Mutating a minibinder against a Roseobacteraceae 3'-5' exonuclease

The target is a 3'-5' exonuclease from Roseobacteraceae, or possibly one domain of it: MLVLAFDSETTGIPHTNLPLDHPAQPRMVQLGAVLCDLQGRELKTMSTLIKPDGWEVDYDSELVHGWTTEDCEFLGIPVADAISEFSRMAAEADLVTAHHLAFDRRILEIEKAHNPGIALPGFPGVCTMELSAPIVGIPYRGGYKWPSLVEAVNCLTAGTITDDDLHDALDDARYCMQVTMALIEMGLVASDLI

The starting minibinder has 82 residues: QEKKIRLITALMKNFGFDEEEMEKVISFVEEILDDPDGYSEEDYDEAMELFLSTLEEHFDDDDEDSDEILQDAFYEFDKVLQ

Folding the sequences together gives this model.
């Protein structure tokens, strides 16, 4: 059984009330992924910046993840190539995970909406944020708060991280993988469905 | 503090807050973030309730998507405040 965890860094948060192809929608700055076996051995990794295509990294985005427009121009690859590489890794996985998967799916869909030639095959996805919510156990309006990646890692693993340890897409994907492995060990992931 | 205010402002713009709504929320958040020892649980709850109640005014009573949008907004606001 192979598991993929992934994460994206962006120029912002998706606008829930706007079309996916609206120019105000955020763009993907970095895509990170790690493919592991059930022993947590890293089989493949991906970490790529995205070459700007009419967008730039504003100051507010830079404060979060530390990448500049210049970094993306010099080190980035076309978004179609990054999504193609991600899709190949996802096709090898029996399970794909992200911390707040709906966010990362929406970012990928925004990129597809701006780049209609991009093939984005479906993948079997599990959200570590939603699955860990009852385990972290913080009450919210008759249910459980959606935990941050920090809260999930520190509750479900031996980790003692802070927000300063995050905001690189591959690093965050690795932390998401640690949460995923803990959830699988607890029997909270339906691995027989894959 | 200035970093958190900028991020909260950007967040509110992404959720469609107008200028008056943003000034209301930012005024309170600035006050609680000025304390070098941090903010109380009551201050956090009040800031969160102000933010969420302001966003709730954007939805009709029968808007089926509102609960998911509000929880997403809570998640993002909480991340910045922590």
């Amino acid at each position: 059984m192979l598991v993929l965890a992934f994460d994206s860094e962006t120029t912002g948060i998706p606008h829930t009330n706007l079309p996916l192809d609206h120019p105000a929608q955020p763009r993907m700055v970095q895509l990170g992924a790690v493919l592991c076996d059930l022993q947590g051995r890293e089989l493949k990794t991906m970490s790529t910046l995205i070459k700007p295509d009419g967008w730039e990294v504003d100051y507010d985005s830079e404060l979060v993840h530390g990448w500049t427009t210049e970094d993306c121009e010099f080190l980035g690859i076309p978004v179609a190539d990054a999504i193609s590489e991600f899709s190949r890794m996802a096709a090898e996985a029996d399970l794909v995970t992200a911390h707040h998967l709906a966010f990362d799916r929406r970012i990928l869909e925004i990129e597809k909406a701006h780049n209609p030639g991009i093939a984005l095959p479906g993948f079997p996805g599990v959200c570590t944020m939603e699955l860990s919510a009852p385990i972290v156990g913080i009450p919210y309006r008759g249910g459980y708060k959606w935990p941050s990646l920090v809260e999930a890692v520190n509750c479900l693993t031996a980790g003692t991280i802070t927000d300063d340890d995050l905001h690189d897409a591959l690093d965050d994907a690795r932390y998401c993988m640690q949460v995923t492995m803990a959830l699988i060990e607890m029997g909270l992931v339906a691995s027989d469905l894959i | 503090q200035e970093k958190k205010i900028r991020l909260i402002t950007a967040l509110m713009k992404n959720f469609g807050f107008d200028e008056e709504e943003m000034e209301k929320v930012i005024s309170f958040v600035e006050e609680i973030l000025d304390d070098p020892d941090g903010y109380s649980e009551e201050d956090y709850d009040e800031a969160m309730e102000l933010f969420l109640s302001t966003l709730e005014e954007h939805f009709d009573d029968d808007d089926e998507d509102s609960d998911e949008i509000l929880q997403d907004a809570f998640y993002e606001f909480d991340k910045v405040l922590q």

The site on the target includes a loop from Ile13 to Thr16, a helical stretch from Tyr59 to Val64, the region from His99 to Arg106, and a long loop from Ile138 to Ser148, with Met129, Glu130 and Glu151 also contributing. All structures and binding effects described here are computed predictions, not laboratory measurements.

Each design is made from the best one so far, called the template, and is compared with it. The first template is the starting minibinder, which has no reliably predicted position on the target.

The first design combines L11V in the binder's helix 1 with E76A in helix 4, and it ranks worse. Both side chains shrink and a negative charge disappears. Neither version can be placed reliably on the target, so the loss cannot be traced to a contact or to either mutation.

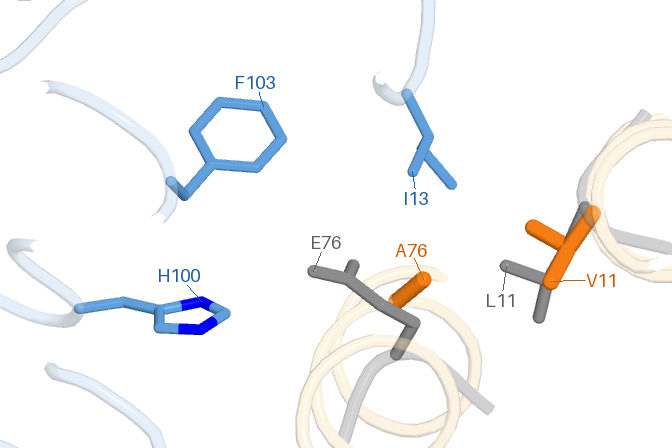
L11V and E76A are shown with target Ile13, His100 and Phe103, with old side chains in gray, new ones in orange and target residues in blue. Dashes in these pictures mark polar contacts in a single prediction; the discussion ignores those that don't recur across predictions.

Y75R, in helix 4, gives a predicted loss. An aromatic ring becomes a flexible, positively charged side chain, but the binding mode remains uncertain and offers no explanation.

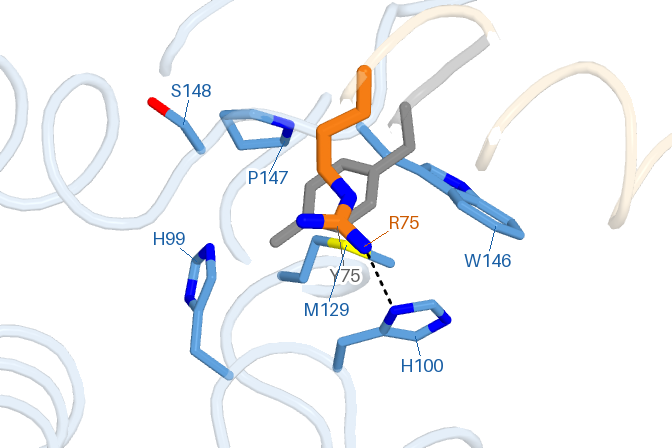
Y75R is shown with target His99, His100, Met129 and Trp146.

With L7I in helix 1, the ranking is essentially unchanged. The mutation only moves a branch point in a hydrophobic side chain, and the binder still lacks a settled position. The template stays as it is.

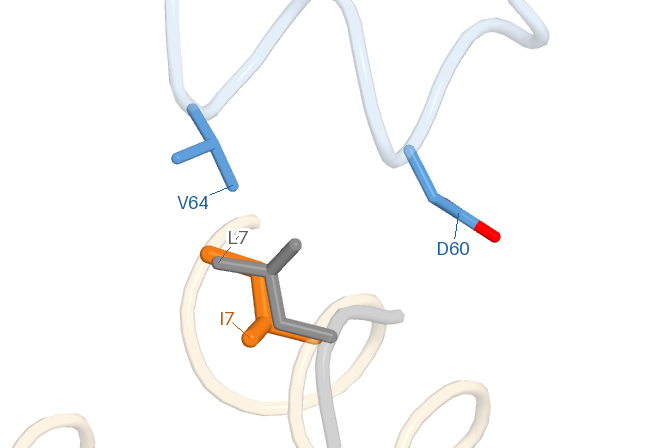
L7I is shown with target Asp60 and Val64.

Pairing R6E in helix 1 with E56D in helix 3 has a negative predicted effect. One reverses a charge and the other shortens an acid. There are no dependable contacts to interpret, and both mutations are dropped.

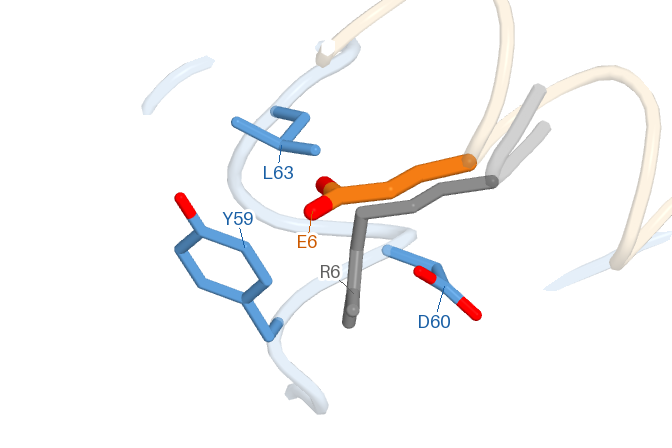
R6E is shown with target Tyr59, Asp60 and Leu63.

N14Y in helix 1 and D72T in helix 4 together bring a large predicted gain. The binder now takes up a defined position. Its Tyr14 lies against target Ile13 and His15 and hydrogen-bonds to the backbone of Pro14, while its Thr72 only grazes target Trp146. Tyrosine plausibly suits this loop because it offers a ring for packing and a hydroxyl for exposed backbone. Neither mutation is tested alone, however, so the credit belongs to the pair, and both enter the template.

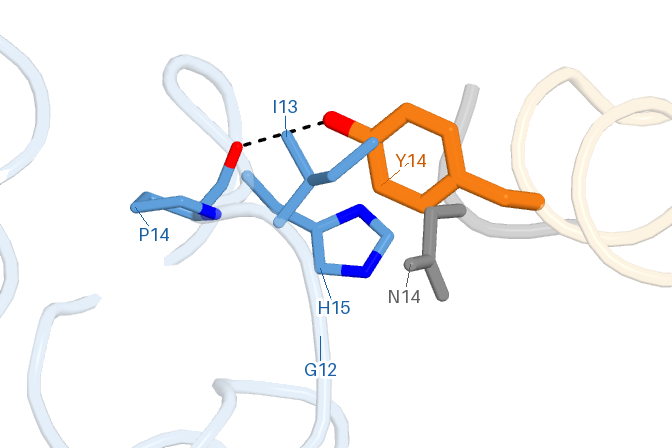
N14Y is shown with target Gly12, Ile13, Pro14 and His15.

E68F, in helix 4, ranks far better. The binder's Glu68 makes only glancing contact with target Trp146, whereas Phe68 nestles among target Pro14, Thr16, Ala102, Phe103 and Arg106. The likely benefit is burial of a flat, nonpolar ring against the largely nonpolar surfaces of these residues.

The wider interface shifts too. Binder Met48 now packs against target Tyr140, and binder Glu49 forms a hydrogen bond to Tyr140 and a salt bridge with target Arg141. Binder Lys3 loses its hydrogen bond to the backbone of target Leu63, and binder Gln71 and Tyr75 leave target Tyr140 and Trp146, respectively. E68F is carried forward.

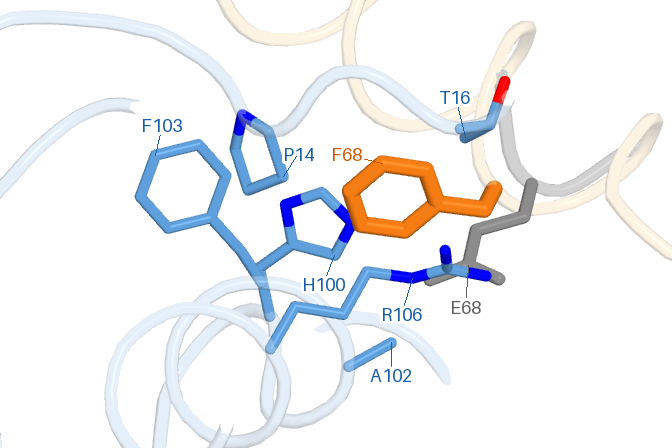
E68F is shown with target Pro14, Thr16, Ala102, Phe103 and Arg106, with the old binder overlaid on the new pose.

D78R, further along helix 4, produces a large predicted loss. The binder's Asp78 forms a salt bridge with target Lys145 while sitting near the like charge of target Glu151. Arg78 inverts this arrangement, pairing with Glu151 and approaching Lys145, which gains salt bridges to binder Glu41 and Asp45. These exchanges do not readily explain the size of the loss, though a short acid may simply fit better here. The template keeps Asp78.

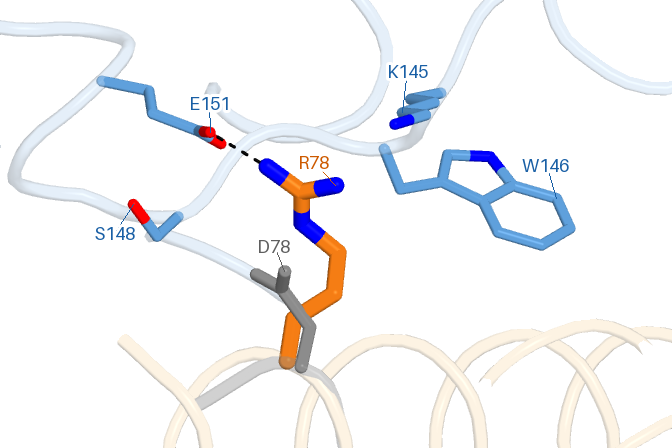
D78R is shown with target Lys145, Trp146, Ser148 and Glu151.

A design with T72S and, at the binder's C-terminus, Q82Y ranks far worse. In the template, Thr72 now rests against target Ile13, His100 and Phe103, and Gln82 hydrogen-bonds to target Glu151. After the mutations, the binder can no longer be placed with confidence. Losing the threonine methyl group, the glutamine hydrogen bond or both could be responsible.

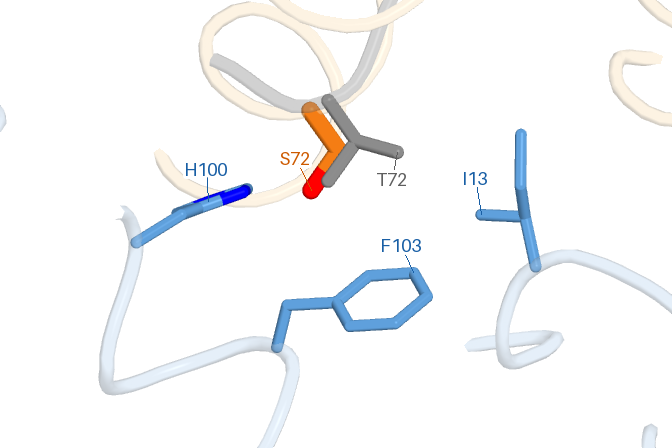
T72S is shown with target Ile13, His100 and Phe103.

For F68V, the predicted effect is strongly negative. With this single mutation the binder loses its defined position. Valine is hydrophobic, but it is probably too short to fill the space that phenylalanine occupies between target Pro14 and Phe103.

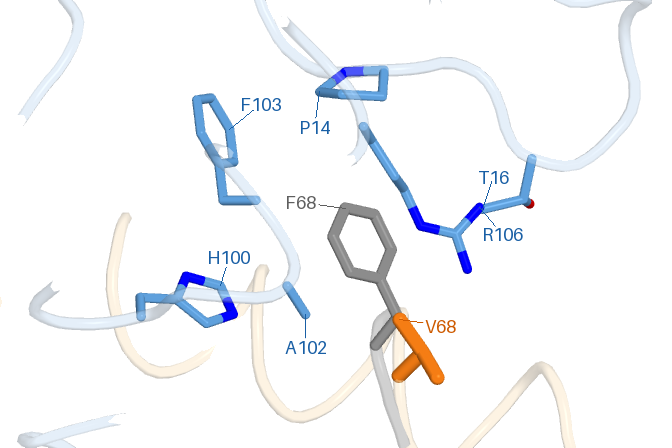
F68V is shown with target Pro14, Thr16, Ala102, Phe103 and Arg106, with the variant overlaid on the earlier pose.

T72V ranks worse. Valine has nearly the shape of threonine and touches the same target residues, Ile13, His100 and Phe103. Binder Ile69 even gains contact with target Thr16, and binder Gln71 gains a hydrogen bond to His100. The contacts do not account for the loss, a reminder that added interactions need not improve a design. Thr72 stays.

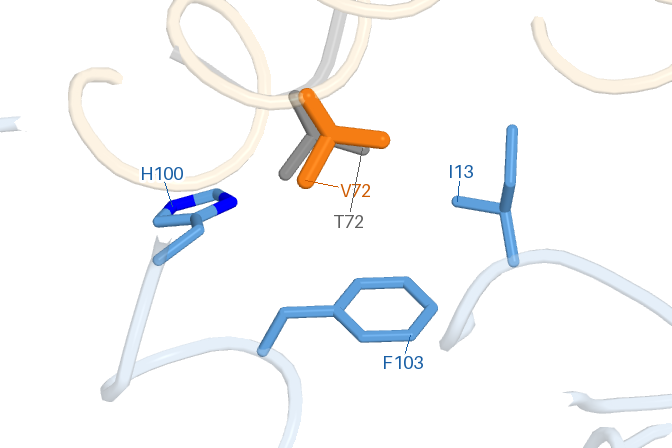
T72V is shown with target Ile13, His100 and Phe103.

Back in helix 1, L7K leads to a large predicted loss. The binder's Leu7 leans on target Asp60 and Leu63, but Lys7 makes no lasting contact, despite the nearby acid. New packing of binder Ile69 against target Thr16 and binder Glu76 against target Ile13 does not compensate. This spot appears to value nonpolar fit over a possible charge pair.

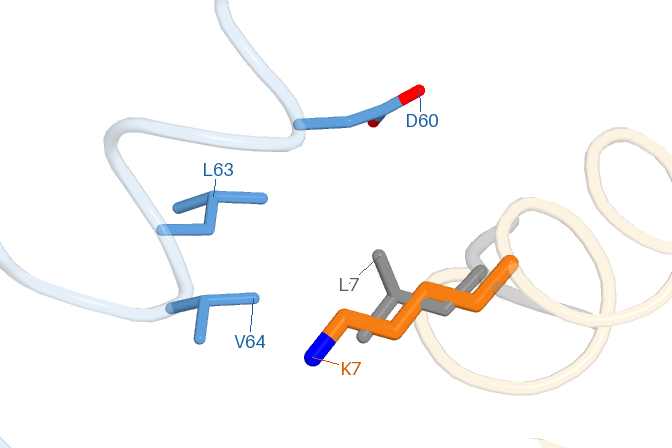
L7K is shown with target Asp60, Leu63 and Val64.

D65E and F68W, both in helix 4, together rank far worse. The binder's Asp65 contacts target Thr16 and forms a salt bridge with Arg106, while the longer Glu65 only brushes them. Trp68 retains target Pro14, Thr16 and Arg106 but loses Ala102 and Phe103, which suggests that the larger ring seats poorly. Binder Glu76 replaces Thr72 against target Ile13, and binder Tyr75 leaves target Ser148. Either mutation could drive the loss.

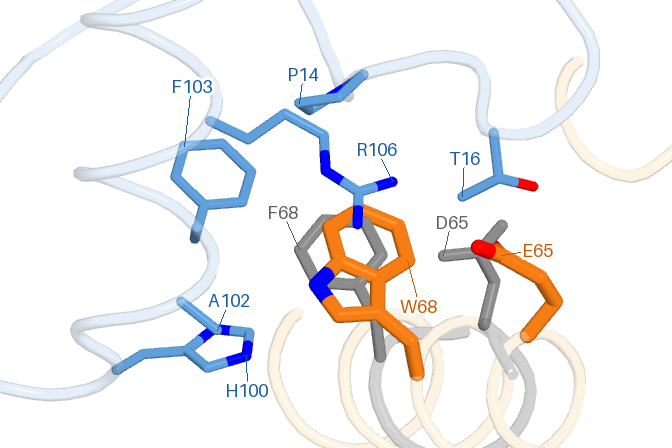
D65E and F68W are shown with target Pro14, Thr16, Ala102, Phe103 and Arg106.

The predicted effect of L7W is strongly negative. Tryptophan still touches target Asp60 but gives up Leu63. Since lysine also loses that contact, a moderately sized aliphatic side chain seems to suit this helix surface. The earlier neutral result for isoleucine says little, because that binder had no defined position.

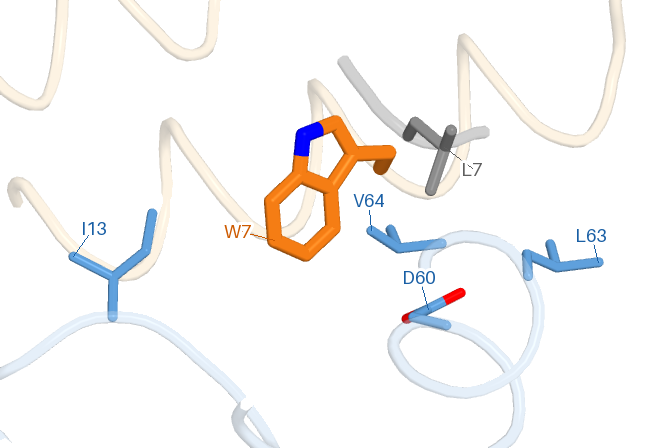
L7W is shown with target Ile13, Asp60, Leu63 and Val64.

D45F, in helix 3, gives a predicted gain. The binder's Asp45 has no consistent partner, whereas Phe45 lies against target Ile138, Tyr140 and Lys145. The ring probably covers nonpolar surface on this loop, to which even lysine can contribute through its hydrocarbon stem. Binder Tyr44 also meets Lys145 and binder Glu76 meets target Ile13, while binder Tyr75 loses target Ser148. This design becomes the template.

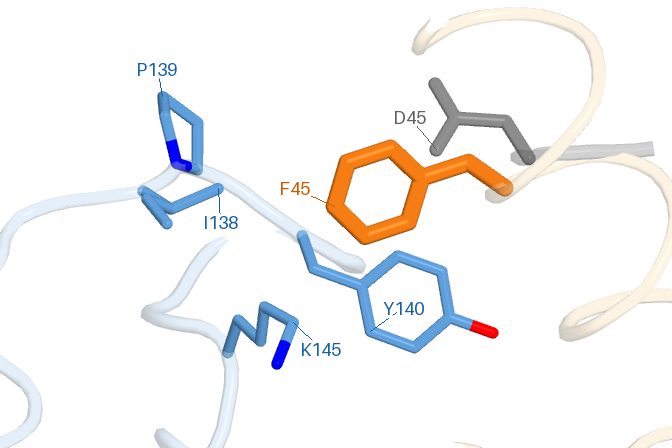
D45F is shown with target Ile138, Pro139, Tyr140 and Lys145.

L52M, also in helix 3, is predicted to be roughly neutral. The binder's Leu52 packs against target Tyr140 and Arg141, which Met52 only skims, and binder Tyr44 gains a hydrogen bond to target Lys145. The changes may offset each other, or this packing may matter little. Leu52 is retained.

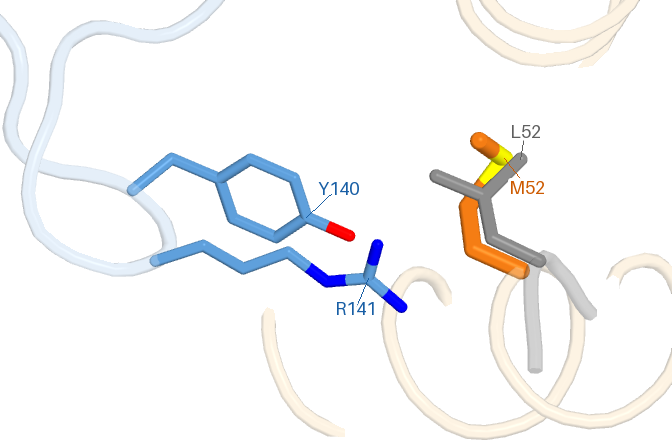
L52M is shown with target Tyr140 and Arg141.

E49D leaves the ranking about level. The shorter acid preserves both the hydrogen bond to target Tyr140 and the salt bridge with target Arg141, so either length appears able to position the carboxylate. The template keeps Glu49.

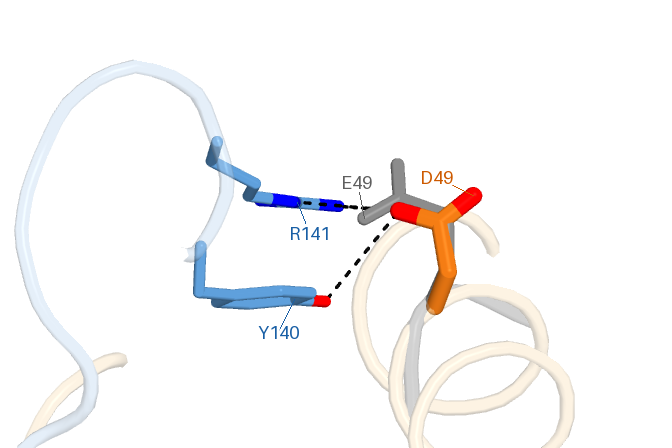
E49D is shown with target Tyr140 and Arg141.

The best design overall carries N14Y, D45F, E68F and D72T, ranks far better than the start, and has a confidently predicted interface: QEKKIRLITALMKYFGFDEEEMEKVISFVEEILDDPDGYSEEDYFEAMELFLSTLEEHFDDDDEDSDFILQTAFYEFDKVLQ

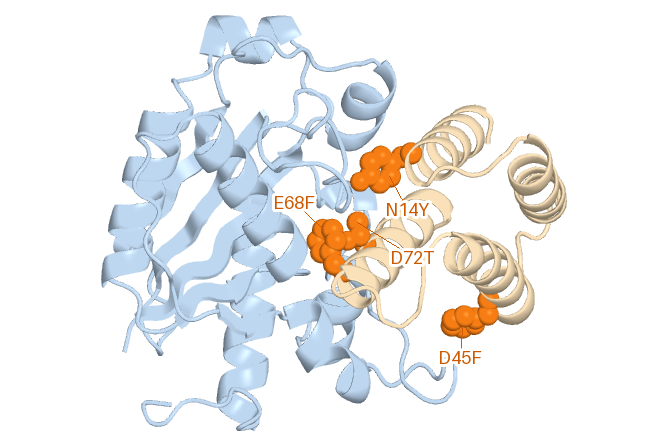
The whole final complex is shown with the target in pale blue, the binder in pale orange and the side chains that differ from the start as orange spheres.

Against this target, the predictions favor well-fitted aromatic side chains on binder helices 1, 3 and 4. The clearest case is Phe68, set among target Pro14, Thr16, Ala102, Phe103 and Arg106. Phe45 adds a smaller predicted gain against target Ile138, Tyr140 and Lys145. Tyr14 and Thr72 are favored as a pair, with the tyrosine hydrogen-bonding to the target backbone from Ile13 to His15 and the threonine tucked against Ile13, His100 and Phe103.

Around these, the predictions favor leucine at binder position 7, facing target Asp60, Leu63 and Val64, and aspartate at 78, facing target Lys145. Binder position 49 accepts either acid beside target Tyr140 and Arg141, and 52 accepts leucine or methionine. Modelled salt bridges also link binder Arg6, Glu56 and Asp65 to target Asp60, Arg141 and Arg106, respectively, though none is tested in isolation.

The predictions argue against lysine or tryptophan at binder position 7, valine at 68 or 72, and arginine at 78, as well as the combinations D65E with F68W and T72S with Q82Y. Where a side chain already fits, they favor preserving its size, shape and polarity over adding bulk or hydrophobicity.